# Reading a nanobody interface through its mutations

The target, a periplasmic or secreted lipoprotein: MSELPPIAGRQVVKALGKIGYELDRQRGSHIILRQKAYPYRRITIPDHREVAKGTLRSIIRQAGLTMAEFKTLL

The starting nanobody: EVQLVESGGGLVQPGRSLTLSCAASGFSLISSISGWYRQAPGKQRELVAAIAFSQTNYADSVKGRFTISRDNAKNSIYLQMNSLRPEDTALYYCAATPFANPNERYWGQGTQVTVSS

In silico complex, binder last:
Amino acid sequence: MSELPPIAGRQVVKALGKIGYELDRQRGSHIILRQKAYPYRRITIPDHREVAKGTLRSIIRQAGLTMAEFKTLL
Amino acid sequence: EVQLVESGGGLVQPGRSLTLSCAASGFSLISSISGWYRQAPGKQRELVAAIAFSQTNYADSVKGRFTISRDNAKNSIYLQMNSLRPEDTALYYCAATPFANPNERYWGQGTQVTVSS
């Protein structure tokens, strides 16, 4: 927790966009990203001003990244 | 064959400097998140520094003392370690995660850095 600043959902979207995720759709407060290349992962991101830390860790894990790698994309 | 080969480790006195090198083959570091991790005896492996595109990320304990860089022509990354302390003693690993396949994180064998009087 102390290693992560508060992060908005839109910042997560931008970071994952750098490695080939793109907007699939938005359903209310949930942004769905899809990876453009194999393995075509789909990840759901809350469109909040601050994403809960547990949710953020889950998103990072689903993307196949370590926390340290994700922080390098911010 | 994918390889990461570290070099530059050694025994140095506190306050001195070392430069670690990591050469990659079989894939491109420019298309990867790459960096240095370290593991001291009895401790978990921890991030030291990472680089992707033009962005870097450092562990708090090394900020201001260590600098990561990438030479794209040599497909290599480096860690300049200044003002070394005994607590920097560890096995240092090069690692890289290709953007296209983050599940395929690669690790080097490690190079030992020992900081002691």

The site centers on two helical stretches of the target, one carrying K18 and I19, the other running from A68 to L73. Beside them lie loop residues G64, L65 and L74, and a patch from Q35 to R41. Residues are numbered sequentially along each chain, without an antibody numbering scheme.

All structures and effects on binding here are a prediction model's plausible guesses, and none has been measured. Each variant is built on the running best and compared with it.

## CDR3 and the target's loops

The first mutation, N101->M, replaces a CDR3 asparagine that only grazes the target's Y38 and P39. The variant is predicted to bind worse. The model cannot place it reliably, and the faint original contacts do not explain why.

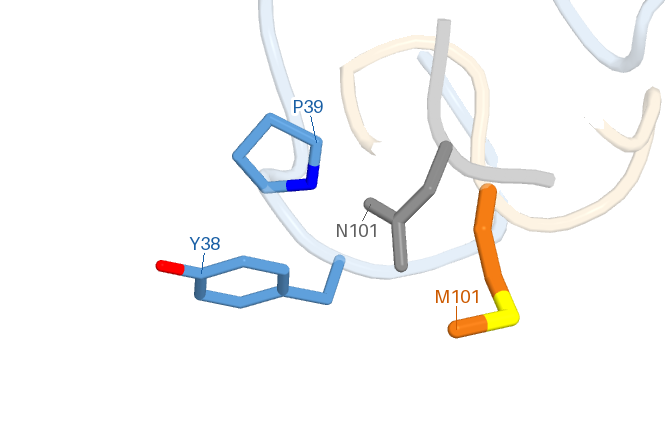
N101->M near target Y38 and P39, with the old side chain in gray, the new one in orange and target residues in blue. Dashes in these pictures mark polar contacts in a single prediction; some don't hold up in repeat predictions, and the text doesn't count them.

Next door, P102->I changes a proline that rests against the target's G64. This is predicted to impair binding. The complex becomes uncertain, perhaps because a branched hydrophobic side chain fits poorly here.

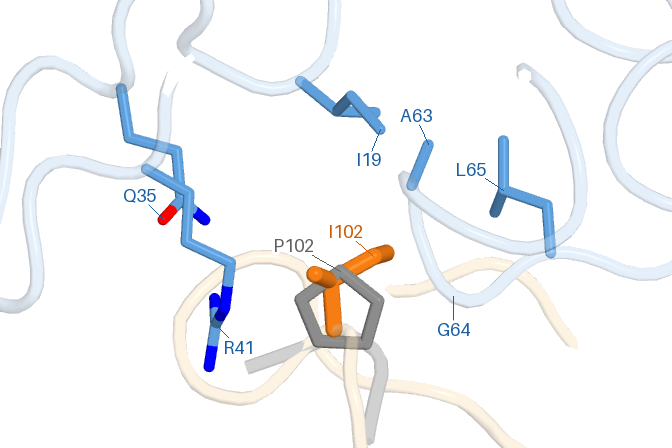
P102->I among target I19, Q35, R41 and G64.

P102->W puts a large aromatic ring in place of the same proline beside target G64. By the model, this variant is less likely to bind. No dependable arrangement emerges, and hydrophobic bulk may again be the difficulty.

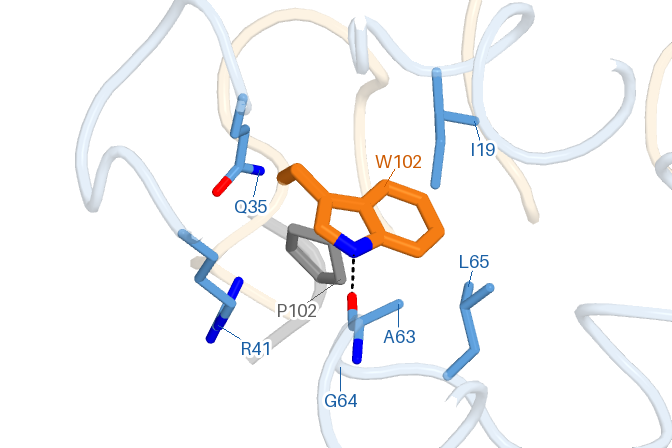
P102->W with target I19, Q35, R41 and G64.

## CDR2 and the target's C-terminal end

A50->Q lengthens a CDR2 residue that lightly brushes the target's T72. The mutation is predicted to be harmful. Its contacts cannot be read with confidence, but glutamine may need more room than the facing helix leaves.

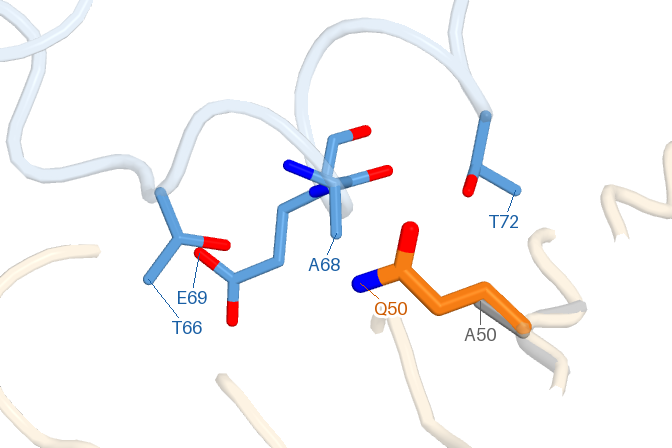
A50->Q laid onto the earlier design's pose, near target A68, E69 and T72.

Q55->N shortens a CDR2 side chain that hydrogen-bonds to the backbone of target L74. It is predicted to improve binding and becomes the running best. N55 bonds to the backbone at both T72 and L74, suggesting that the shorter amide is better placed for the end of this helix.

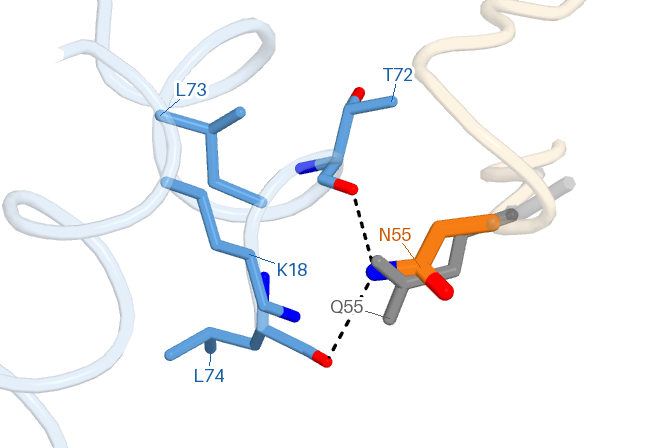
Q55->N beside target T72, L73 and L74.

## The CDRs around the helical face

P102->G removes the proline ring, which in the running best lies against target G64 and L65. The variant is predicted to bind better, and G102 is carried forward. Its backbone hydrogen-bonds to target Q35 and R41, probably because the loop can take a shape that proline restricts. Elsewhere, binder Y37 gains a hydrogen bond to target E69, binder A50 shifts its contact from T72 to E69, and binder N57 loses its bond to the A68 backbone.

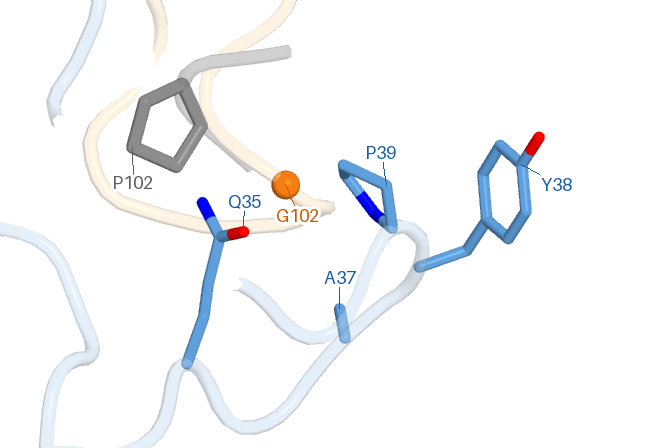
P102->G, with the old binder laid onto the new pose, near target Q35, Y38 and P39.

In CDR1, I33->L rearranges a side chain nestled against target E69 and L73. Predicted binding is far worse. The model finds no convincing placement, and since the two residues match in size and are both hydrophobic, the position of the branch probably matters.

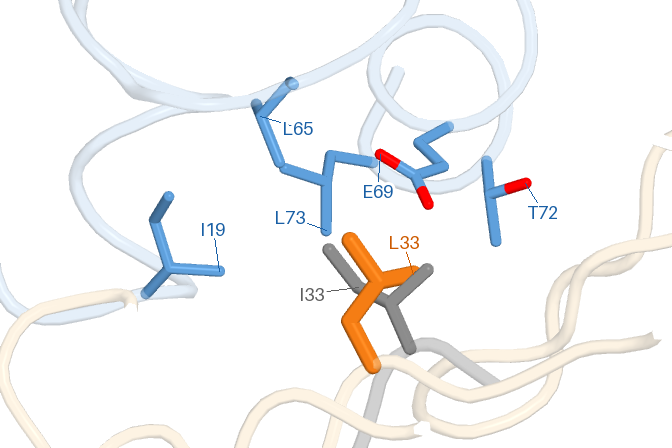
I33->L among target I19, L65, E69 and L73.

N57->L makes a CDR2 residue hydrophobic where it leans on target A68 and K71. The model rates this variant less likely to bind. Leucine keeps those contacts and adds T72, while a hydrogen bond to target E69 passes from binder Y37 to T97. A polar residue may simply be a better neighbor for the charged K71.

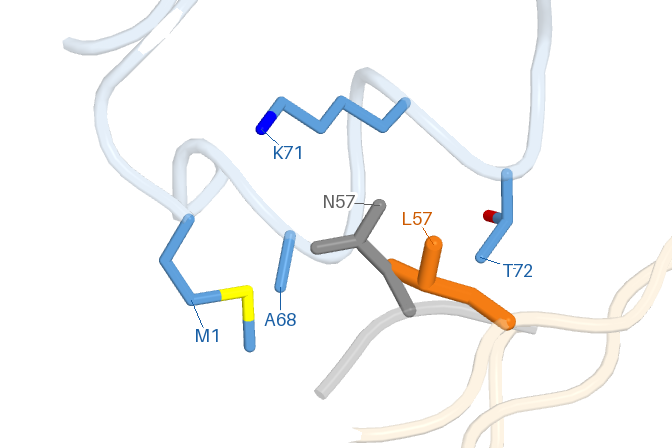
N57->L facing target A68, K71 and T72.

One variant combines I33->L, N55->R and G102->P. On the target, the isoleucine contacts E69 and L73, the asparagine bonds to the T72 backbone, and the glycine bonds to Q35 and R41. Together the mutations are predicted to impair binding severely. The resulting complex is too uncertain to interpret, though I33->L alone already causes a large predicted loss.

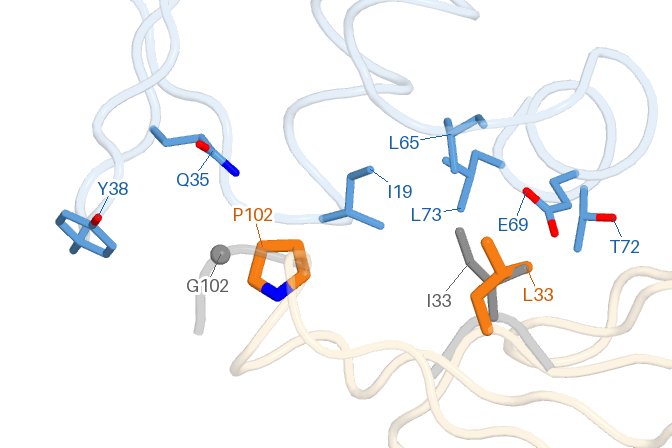
I33->L and G102->P with target I19, Q35, E69 and L73.

At the base of CDR3, T97->V swaps a hydroxyl for a methyl group on a residue that just reaches target E69. The mutation is predicted to be helpful and joins the running best. Valine only skims target L65, but binder I33 now settles against L65 too. A nonpolar side chain plausibly suits this small hydrophobic cluster.

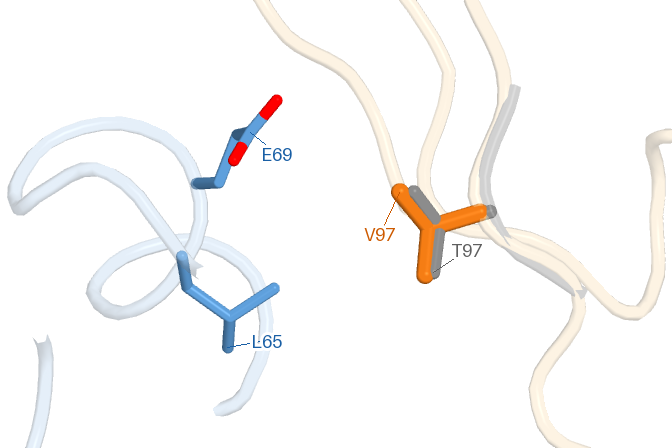
T97->V near target L65 and E69.

N55->R, now alone, replaces the asparagine that sits against target T72 and bonds to the backbone of T72 and L74. This variant is predicted to bind worse. Arginine lies along both residues and keeps the L74 bond but loses the one to T72. Like glutamine, it may be too long to serve both.

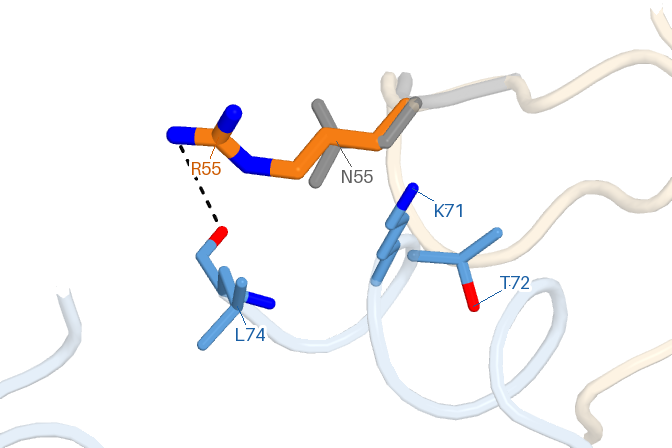
N55->R beside target K71, T72 and L74.

## The rim around target I19 and G64

I51->N, G102->Y and R105->S come together in the next variant. I51 has only a glancing contact with target T72, G102 bonds to target Q35 and R41, and R105 bonds to the target's G64 backbone while forming a salt bridge with E69. By the model, the combination is much less likely to bind. No trustworthy complex is found. The removed charge and the bulky tyrosine are both plausible causes, but this variant cannot separate the three mutations.

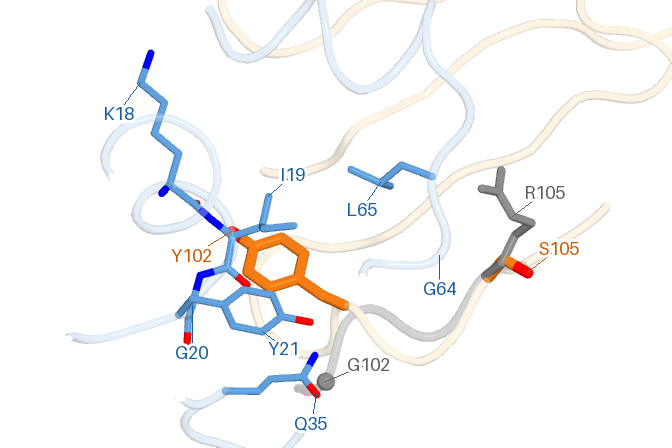
G102->Y and R105->S laid onto the earlier design's pose, near target I19, Y21, Q35 and G64.

G102->P by itself restores the starting proline where the glycine backbone bonds to target Q35 and R41. It is predicted to be very harmful. Proline meets target I19, but those bonds disappear, and neighboring binder N103 trades its hold on I19 for contact with P39. This supports the idea that the loop needs a backbone free of proline's ring.

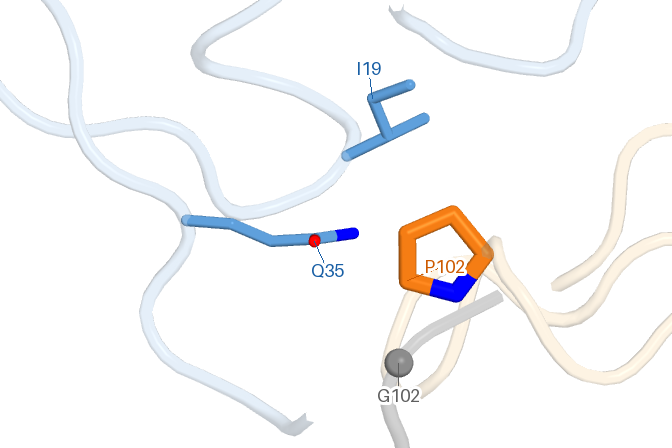
G102->P, with the old binder laid onto the new pose, beside target I19 and Q35.

F53->M exchanges the CDR2 ring that lies against target K18 for a flexible chain. Binding is predicted to be worse. Methionine makes only marginal contact with target K18, T72 and L73, so the flat ring probably covers the hydrocarbon part of the lysine better.

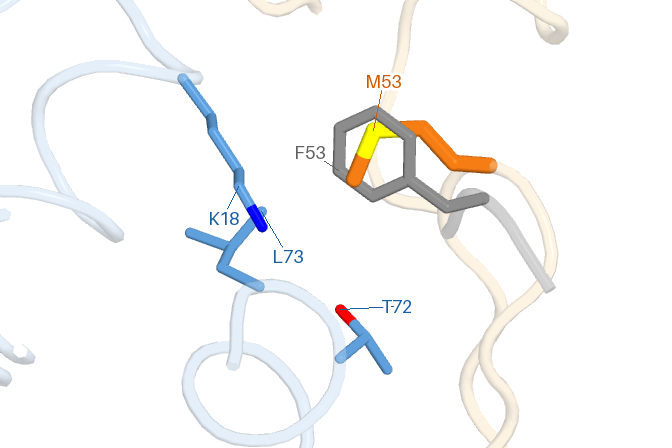
F53->M near target K18, T72 and L73.

Another variant joins N57->D, V97->I and G102->Q. Beforehand, N57 rests on target A68 and K71, V97 skims target L65, and G102 bonds to target Q35 and R41. The set is predicted to improve binding, and all three mutations are kept.

D57 retains its contacts and adds a salt bridge to target K71, while I97 lightly touches target G64, L65 and E69. Q102 lies against target I19 and bonds to its backbone, bonds to Q35, and uses its own backbone to engage R41 and the backbone of Y38. Binder I33 also gains contact with I19, and binder F53 with target L73. Charge pairing and the wider polar network may both contribute, but no mutation can be credited alone.

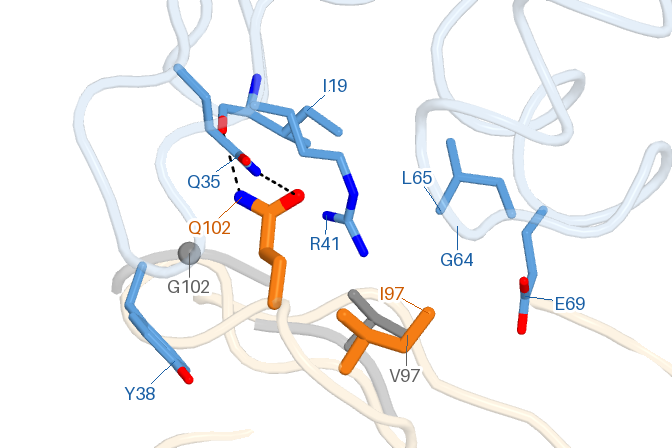
G102->Q and V97->I with target I19, Q35, Y38, R41 and L65.

R105->H replaces the CDR3 arginine that bonds to the target's G64 backbone and pairs with E69. The variant is predicted to bind far worse, and the model cannot settle on a placement. Histidine is shorter and mostly uncharged at neutral pH, so it probably cannot span the same partners.

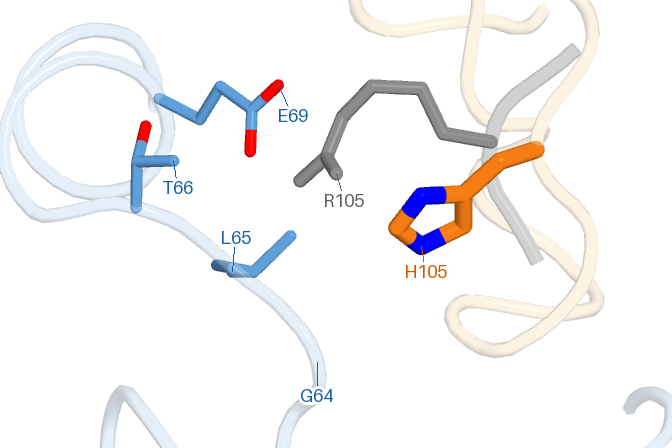
R105->H laid onto the earlier design's pose, near target G64, L65 and E69.

## The whole interface

The best design overall carries Q55->N, N57->D, T97->I and P102->Q. It is predicted to bind far better than the start, and its interface is modelled with confidence.

Its sequence: EVQLVESGGGLVQPGRSLTLSCAASGFSLISSISGWYRQAPGKQRELVAAIAFSNTDYADSVKGRFTISRDNAKNSIYLQMNSLRPEDTALYYCAAIPFANQNERYWGQGTQVTVSS

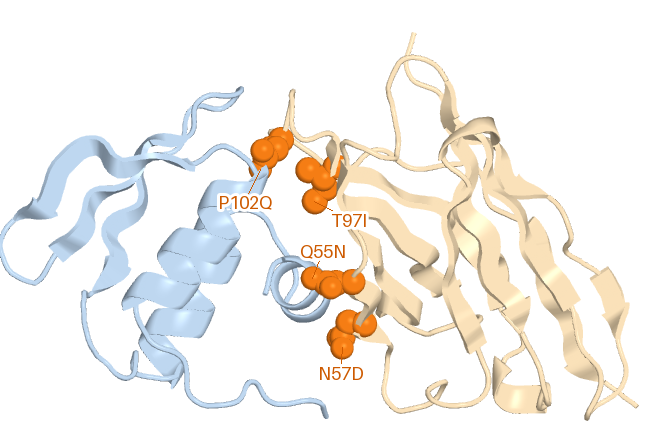
The final complex, with the target in pale blue, the binder in pale orange and side chains that differ from the start as orange spheres.

The predictions favor a binder that combines close hydrophobic fit with well-placed polar groups. At the center, they prefer isoleucine at binder position 33, against target I19, E69 and L73, with a small residue at 50 and a nonpolar one at 97. An aromatic ring at 53 covers target K18, and arginine at 105 links target G64 and E69. Binder Y37, L47 and F99 also contact the target, at E69, A68 and I19 respectively, though no variant tests them.

At the edges, the model favors a short amide at binder position 55 for the target's C-terminal backbone. At 102 it favors a residue that can hydrogen-bond to target Q35 and R41, either glycine or glutamine. Glutamine there, isoleucine at 97 and aspartate at 57, opposite target K71, are supported only as a set.

The predictions argue against proline or bulky hydrophobic residues at binder position 102, leucine at 33 or 57, glutamine at 50, long side chains at 55, methionine at 53 or 101, and giving up the arginine at 105.